Client: This site on a general stress protein from Oxalobacteraceae mixes phenylalanines and a leucine with scattered charges. How can a nanobody cover the greasy side chains while accommodating the polar ones?

Target sequence, possibly a single domain: MQDWTTFYEKISAIKFAMLVTHDADGLMEARPFTTQAAGRDGAVWFFTATDSEAVADIRQNPTVLLCYADSSEHRFISSSGTASLVQDRALMEELWKPAFKLFFPQGLDDPALTLLRVDILKADIWDSGKSKMEQMLTMAKAAVGIDIDKDDLGKHSVLKK

Starting nanobody: QVQLVESGGGLVQAGGSLRLSCAASESISSLGRMGWFRQAPGPEREFVATIRISDGITYYRNSVKGRFTISRDNAKNTVYLQMNNMKPEDTAVYYCAATKGKYYFSEFSPIYWGQGTQVTVSS

Predicted starting complex, target first:
């Protein structure tokens, strides 16, 4: 039911991730990142700055976690993988939008601009596929002892590469 | 939610000048960057000018350097685009843009857009 194509579709629809890194002291740090591409060359792609604290963390320890959440769809995704910095002019041109010059006024030649590639090694997907009303009805039935289909409680799927 | 209101657009003869204003609904000192973009019929919006609010550093599209000047007035929560020696190719809808993020692609920092103001340069 869940596969890598479905995983990429879901994170692309959510777009917004918390990217978790390890700082120089080994503490975990997290900040929001917007997914620019999911599944392109089998990876998840972001624009970021070469001088950011996230990039400094990744250079010391490339292991990262990407967390996606869509509370309205009762969907949560935890994905661990390896991050790397990529200078690929053709891919940058493909993903670039003119409005990004607000952040990088020198455009694709901006020395601070880099792609961040995340190769996902494991993904955990919690997904009910049901509306909030249907989820509440399922939980109400369970609370009073009415038989329910176990699939009505939502599903946890694990993908590994 | 930052609201941006542009004004100052209109018709001008080639070689003439216009000044666009962009008023923000909150203090611009809380914003990271503001700028101007434009869209002529056809292609996507193109970059015109940007200003980093913290220190006033500016960047311009090459075709407008020396003719256009972006500036800010923190007391009025307003950014300006002074457009001099205008050319017919400057004809476009001009949009003000802003972001709160001090980090580019800080992905919770959306780009706020104004409604746009038409600028037409007649030959």
């Amino acid at each position: 039911m869940q596969d890598w194509t479905t995983f990429y579709e879901k994170i692309s629809a959510i777009k917004f991730a918390m990217l978790v890194t390890h700082d120089a002291d080994g503490l975990m740090e997290a900040r929001p990142f917007t997914t620019q591409a999911a599944g392109r060359d089998g990876a998840v792609w972001f624009f970021t700055a070469t001088d950011s604290e996230a990039v400094a963390d990744i250079r010391q320890n490339p292991t990262v976690l990407l967390c996606y959440a869509d509370s309205s769809e009762h969907r949560f995704i935890s994905s661990s993988g390896t991050a790397s910095l990529v200078q690929d002019r053709a891919l940058m041109e493909e993903l670039w939008k003119p409005a990004f010059k607000l952040f990088f006024p020198q455009g694709l030649d901006d020395p601070a601009l880099t792609l961040l590639r995340v190769d996902i090694l494991k993904a955990d997907i919690w997904d009910s596929g049901k509306s909030k009303m249907e989820q509440m009805l399922t939980m109400a039935k369970a609370a009073v002892g009415i038989d329910i289909d176990k699939d009505d409680l939502g599903k946890h799927s694990v993908l590994k590469k | 939610q930052v609201q941006l209101v542009e004004s100052g657009g209109g018709l001008v003869q080639a070689g003439g000048s216009l000044r666009l204003s962009c008023a923000a609904s909150e203090s611009i000192s809380s914003l990271g960057r503001m700028g101007w973009f434009r869209q002529a019929p056809g292609p996507e919006r193109e970059f015109v000018a940007t200003i980093r609010i913290s220190d006033g550093i500016t960047y311009y599209r090459n075709s407008v350097k020396g003719r256009f000047t972006i500036s800010r007035d923190n007391a009025k929560n307003t950014v300006y685009l002074q457009m001099n020696n205008m050319k017919p190719e400057d004809t476009a809808v001009y949009y003000c843009a802003a972001t709160k993020g001090k980090y580019y692609f800080s992905e919770f920092s959306p780009i706020y857009w104004g409604q746009g103001t038409q600028v037409t340069v007649s030959s």

Consultant: Every structure and binding effect here comes from a prediction model's assessment of the interface, not from measurement. Numbering runs sequentially along each chain, not by an antibody scheme, and edits are always in the binder. Initially, its CDR3 loop lies across target Phe100, Phe103 and Phe104, while its framework meets the target helix around Ala99.

Client: What does p.Thr50Asp + p.Tyr59Trp + p.Phe105Trp do?

Consultant: It is predicted to impair binding severely. Binder Thr50 and Tyr59 originally touch target Pro105, and binder Phe105 sits among target phenylalanines. Added charge or bulk may fit poorly, but the mutant has no reliable pose to examine.

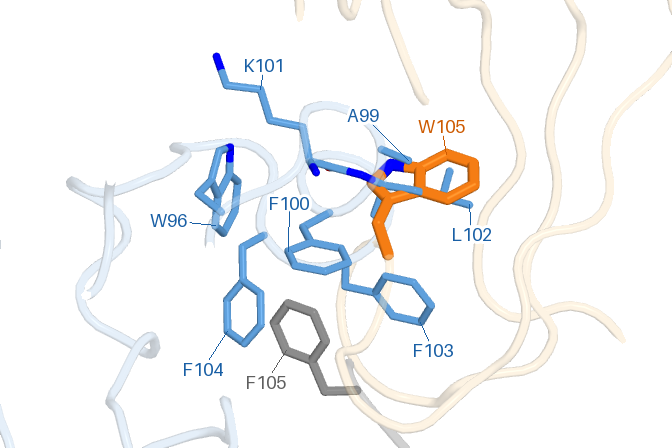
Binder p.Phe105Trp, overlaid on the earlier pose near target Phe100 and Phe104, with old side chains gray, new ones orange and target residues blue. Each close-up shows one of several predicted models, with close polar atoms joined by dashes; only those that persist from model to model count as bonds in the text.

Client: And p.Ile53Leu + p.Tyr104Arg + p.Phe105Gly?

Consultant: This mutant is superior by the score and becomes the best design so far. Binder position 104 still touches target Phe104, but arginine adds salt bridges to target Asp51 and Asp110. Glycine surrenders the ring contacts of binder Phe105, and binder Phe108 takes over target Phe47 and Phe100, suggesting that the loop repacks. Neither residue at binder position 53 makes lasting contact. All three edits carry forward.

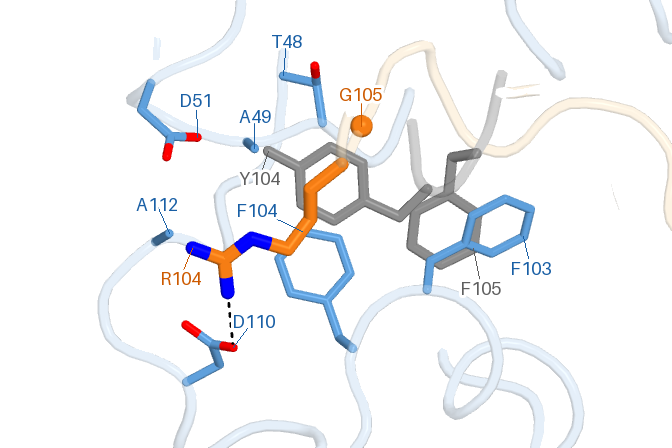
Binder p.Tyr104Arg + p.Phe105Gly with target Asp51, Phe104 and Asp110.

Client: Building on that, p.Arg33Ile + p.Ser109Arg?

Consultant: The pair is computed to be unfavorable. In CDR1, the shorter Ile33 keeps target Leu102 but loses target Phe103, while binder position 109 still only grazes the surface. Binder Phe108 also leaves target Phe47 and Phe100, which may contribute.

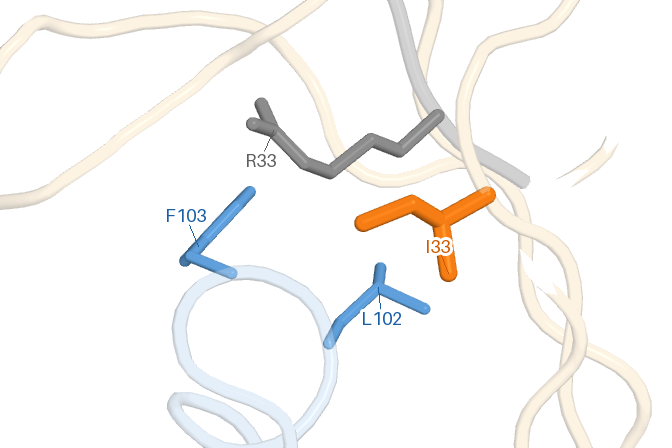
Binder p.Arg33Ile beside target Leu102 and Phe103.

Client: How about p.Glu107Asp + p.Ser109Ala?

Consultant: Predicted binding is essentially unchanged, so neither edit is kept. Both CDR3 positions only brush the target before and after, so trimming them presumably costs little.

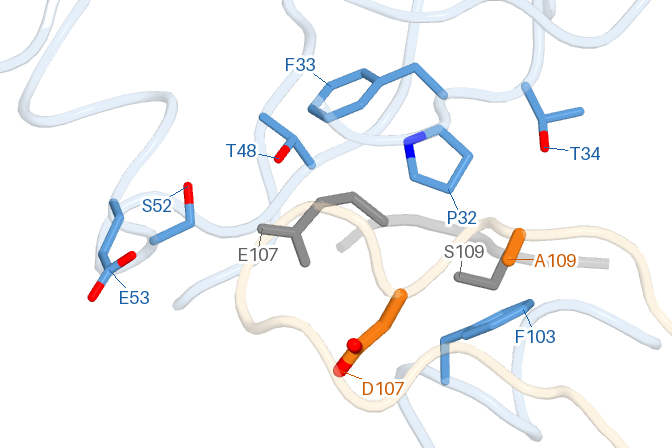
Binder p.Glu107Asp + p.Ser109Ala near target Pro32 and Phe103.

Client: What of p.Arg33Thr + p.Ala97Gln + p.Ser109Tyr?

Consultant: That is predicted to destabilize the complex greatly, leaving no trustworthy pose. Threonine may fall short of target Leu102 and Phe103, which binder Arg33 covers, and the larger residues may crowd positions that had only light contact.

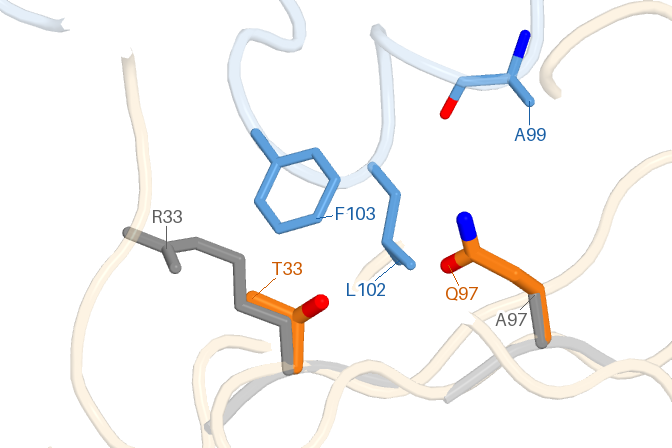
Binder p.Arg33Thr + p.Ala97Gln, overlaid on the earlier pose by target Leu102 and Phe103.

Client: And p.Glu107Met + p.Phe108Trp?

Consultant: The score is about level, and the best design so far stands. Binder Met107 assumes much of the role of Phe108, contacting target Phe100, Phe103 and Phe104 and making a backbone hydrogen bond to target Thr34. Binder Trp108 moves to target Pro32. One hydrophobic side chain apparently substitutes for another.

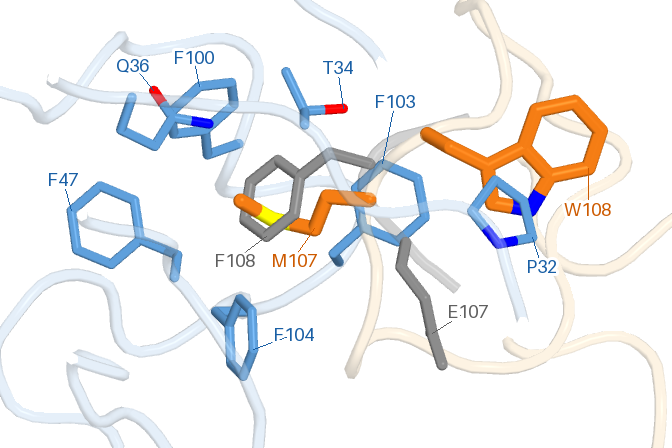
Binder p.Glu107Met + p.Phe108Trp near target Pro32, Thr34 and Phe100, with the old binder overlaid on the new pose.

Client: What about p.Tyr59Ile + p.Gly105Asp?

Consultant: Binding is predicted to be impaired. Position 59, in CDR2, keeps its contact with target Pro105. Binder Asp105 lies close to target Glu53 and no longer brushes target Phe104, so charge repulsion or lost glycine flexibility could be involved.

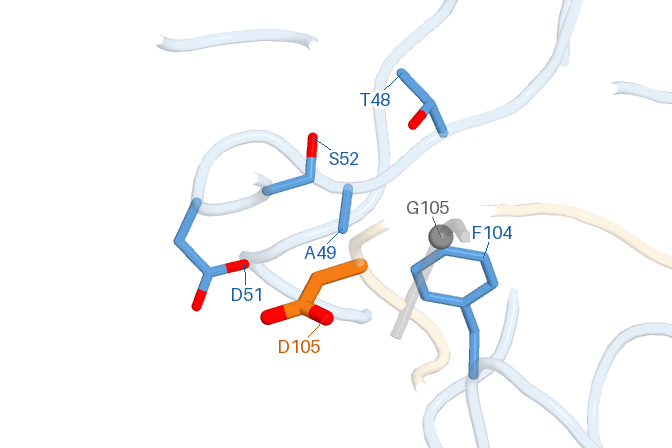
Binder p.Gly105Asp near target Asp51, Ser52 and Phe104.

Client: How does p.Thr50Trp + p.Glu107Val + p.Ser109Met fare?

Consultant: It is far inferior by the score. Binder Trp50 keeps target Leu102 and adds a hydrogen bond to the target Lys101 backbone, while binder Val107 and Met109 gain phenylalanine contacts. Binder Thr99 loses target Leu102 and binder Ile111 loses target Phe103, but the contacts don't explain so large a decline.

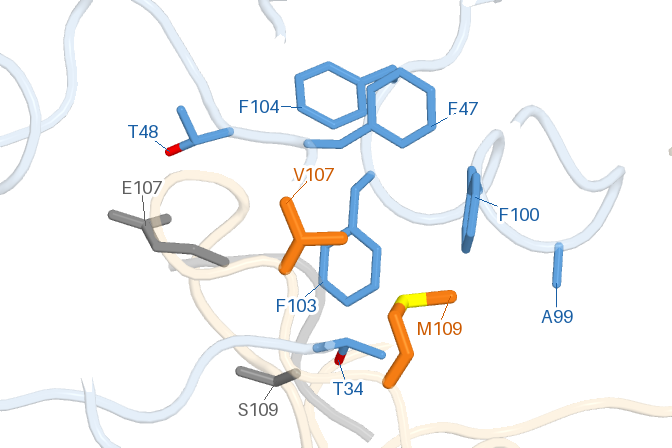
Binder p.Glu107Val + p.Ser109Met among target Thr34, Phe100, Phe103 and Phe104.

Client: And p.Gly35Ser + p.Ser106Lys + p.Ser109Pro?

Consultant: These are computed to be highly unfavorable, and no dependable pose emerges. All three original residues barely reach the target, so the trouble may be loop shape, which proline restricts.

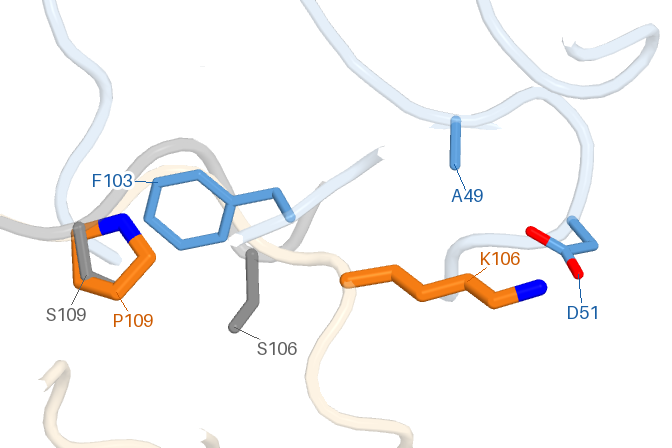
Binder p.Ser106Lys + p.Ser109Pro, overlaid on the earlier pose near target Asp51 and Phe103.

Client: What happens with p.Arg33Tyr + p.Tyr103Asp?

Consultant: The mutant is predicted to stabilize the complex and is now the best design so far. Like arginine, binder Tyr33 covers target Leu102 and Phe103, but an uncharged ring plausibly suits them better. Target Leu102 also gains contact with binder Ala97 and a backbone hydrogen bond from binder Thr50. Binder position 103, previously out of steady contact, now puts a like charge near target Glu53, an apparent drawback. Both edits stay.

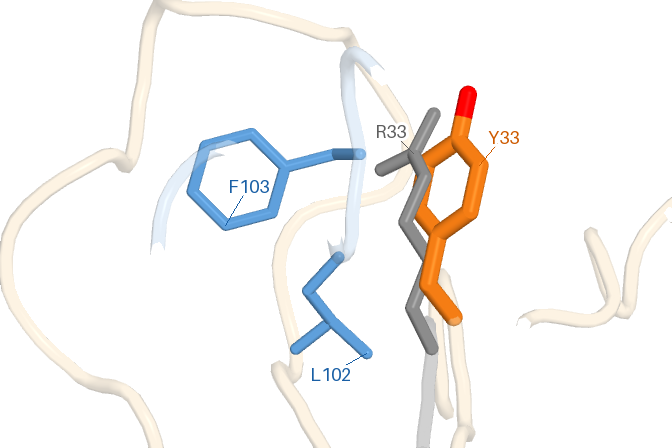
Binder p.Arg33Tyr against target Leu102 and Phe103.

Client: From there, p.Tyr59Phe + p.Ile111Gly?

Consultant: A large impairment of binding is predicted. Binder Phe59 still meets target Pro105, but glycine abandons the hold of Ile111 on target Ala99, Leu102 and Phe103. Binder Phe108 loses much of its aromatic packing too, so the isoleucine may brace the loop.

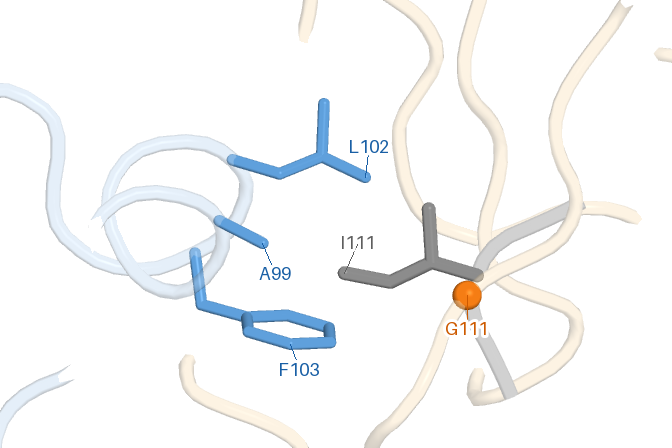
Binder p.Ile111Gly beside target Ala99, Leu102 and Phe103.

Client: And p.Arg104Ser + p.Phe108Met?

Consultant: By the score, it is inferior. Serine forfeits the arginine's salt bridges and packing. Binder Met108 hydrogen-bonds to target Thr34 through its backbone but leaves target Phe100, Phe103 and Phe104. Either loss could matter.

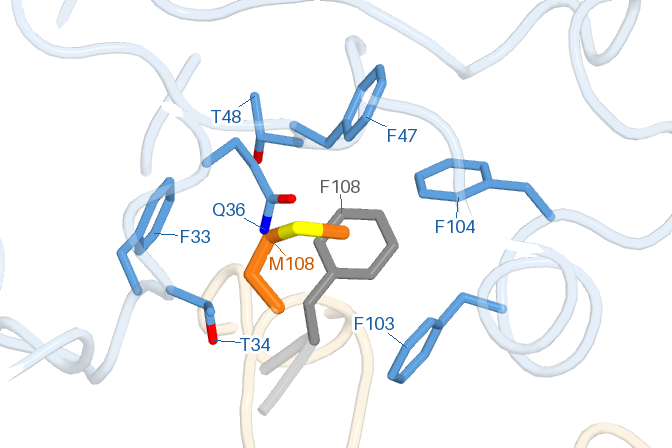
Binder p.Phe108Met with target Phe33, Thr34 and Phe47.

Client: What about restoring the starting residues with p.Arg104Tyr + p.Gly105Phe?

Consultant: That is computed to be strongly unfavorable. Binder Tyr104 packs against target Phe103 and Phe104 but cannot form salt bridges. Binder Phe105 lands on target Arg31 and Phe33, and binder Phe108 withdraws from target Phe47 and Phe100. This supports the value of Arg104 and Gly105 together, without separating them.

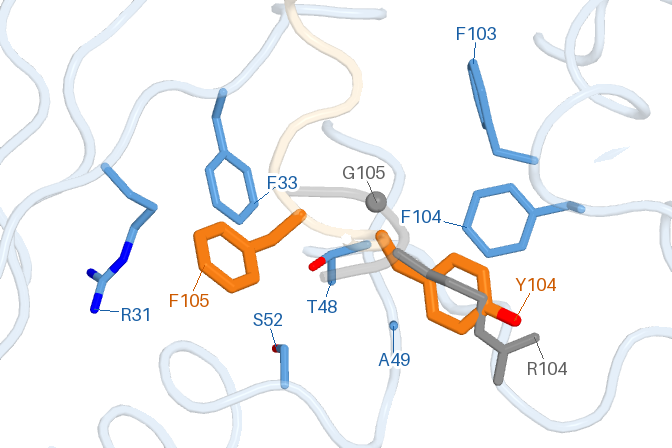
Binder p.Arg104Tyr + p.Gly105Phe near target Arg31, Phe33 and Phe104.

Client: And p.Arg104Tyr + p.Ser106Gly?

Consultant: The complex is predicted to be destabilized. Binder Tyr104 ends up at target Pro32, away from the aspartates, and glycine drops the serine's contact with target Phe33. Losing the charge pairing is again a plausible cause.

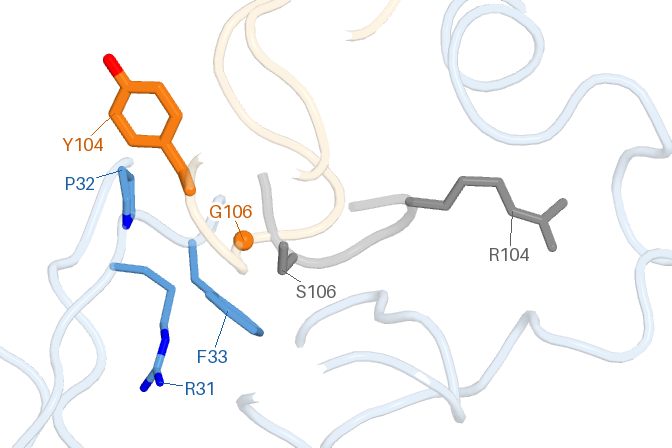
Binder p.Arg104Tyr + p.Ser106Gly near target Arg31, Pro32 and Phe33, with the old binder overlaid on the new pose.

Client: How about p.Glu107Asp + p.Pro110Ser?

Consultant: This is predicted to improve binding, making it the best design so far. Binder Asp107 rests on target Phe103, which glutamate only skimmed. Binder position 110 has no steady contact either way, but removing proline may relax the loop: binder Ser109 and Arg104 gain hydrogen bonds to the backbones of target Pro32 and Phe103, respectively. The charge conflict at target Glu53 clears, though binder Ile111 leaves target Ala99 and Leu102. The aspartate edit appeared earlier in a neutral mutant, which hints that the serine matters, but the background differs.

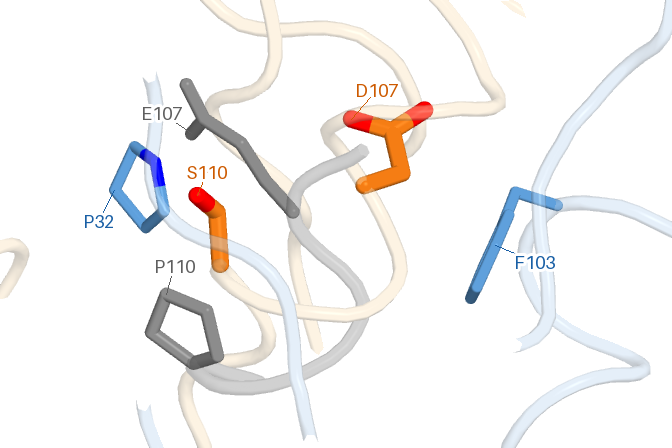
Binder p.Glu107Asp + p.Pro110Ser near target Pro32 and Phe103.

Client: Keeping those, p.Thr99Ser + p.Phe108Tyr + p.Ser109Asp?

Consultant: The computed effect is unfavorable. Binder Ser99 loses target Leu102, and binder Asp109 loses the hydrogen bonds to target Pro32 and Thr34. Binder Tyr108 hardly engages the pocket that phenylalanine filled, perhaps because its hydroxyl is costly to bury.

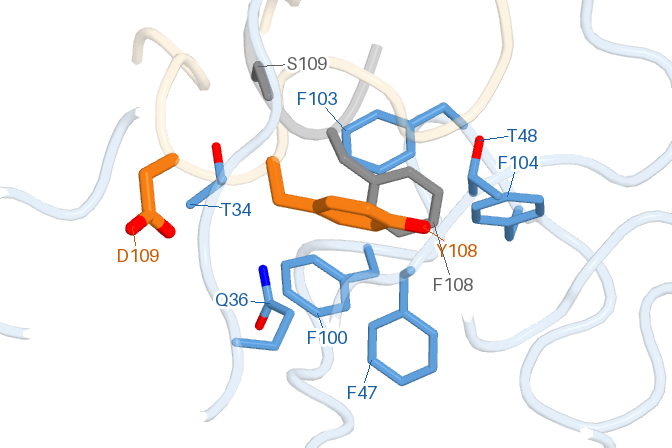
Binder p.Phe108Tyr + p.Ser109Asp near target Thr34, Phe47 and Phe100.

Client: And p.Arg104Phe + p.Asp107Met + p.Ile111Leu?

Consultant: It is predicted to destabilize the complex sharply, with no credible pose. All three original residues touch target Phe103, and phenylalanine cannot replace the arginine's salt bridge to target Asp110. Which edit matters most is unclear.

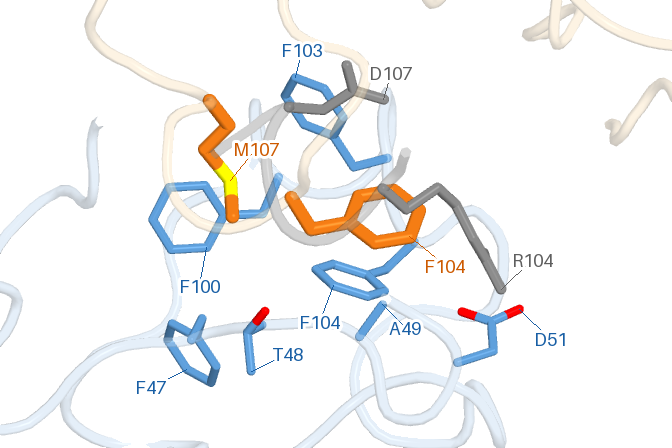
Binder p.Arg104Phe + p.Asp107Met, overlaid on the earlier pose near target Asp51, Phe103 and Phe104.

Client: Which design comes out on top?

Consultant: The one carrying p.Arg33Tyr + p.Ile53Leu + p.Tyr103Asp + p.Tyr104Arg + p.Phe105Gly + p.Glu107Asp + p.Pro110Ser. It is far superior to the start by the score, with a confidently predicted interface.

Its sequence: QVQLVESGGGLVQAGGSLRLSCAASESISSLGYMGWFRQAPGPEREFVATIRLSDGITYYRNSVKGRFTISRDNAKNTVYLQMNNMKPEDTAVYYCAATKGKDRGSDFSSIYWGQGTQVTVSS

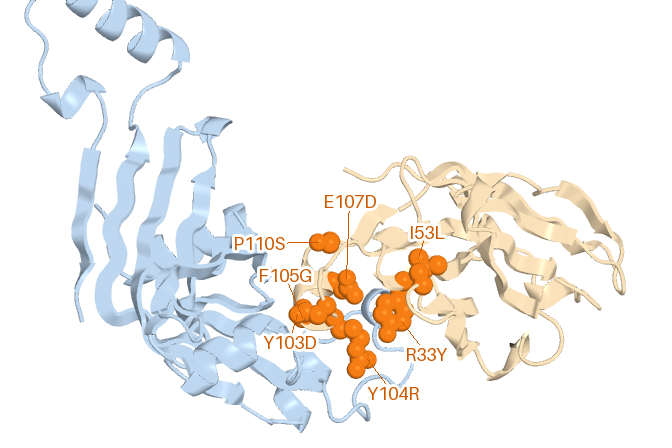
The final complex, with the target pale blue, the binder pale orange and side chains that differ from the start as orange spheres.

Client: So what does this target want?

Consultant: The predictions favor hydrophobic cover with a few well-placed polar partners. Binder Phe108 fills the pocket lined by target Phe47, Phe100, Phe103 and Phe104. Binder Tyr33 and Thr99 cover target Leu102 and Phe103, with Ile111 supporting the aromatic patch. Binder Arg104 supplies a long, positive side chain for target Asp110, while the small hydroxyls of Thr50 and Ser109 reach the target backbone. Glycine at 105 and serine at 110 seem to let CDR3 settle.

Most edits come in groups, so individual credit is tentative. Still, the predictions discourage removing the charge at binder position 104, shortening 33, stripping the side chain from 111, or adding bulk or charge at 50, 105 or 109.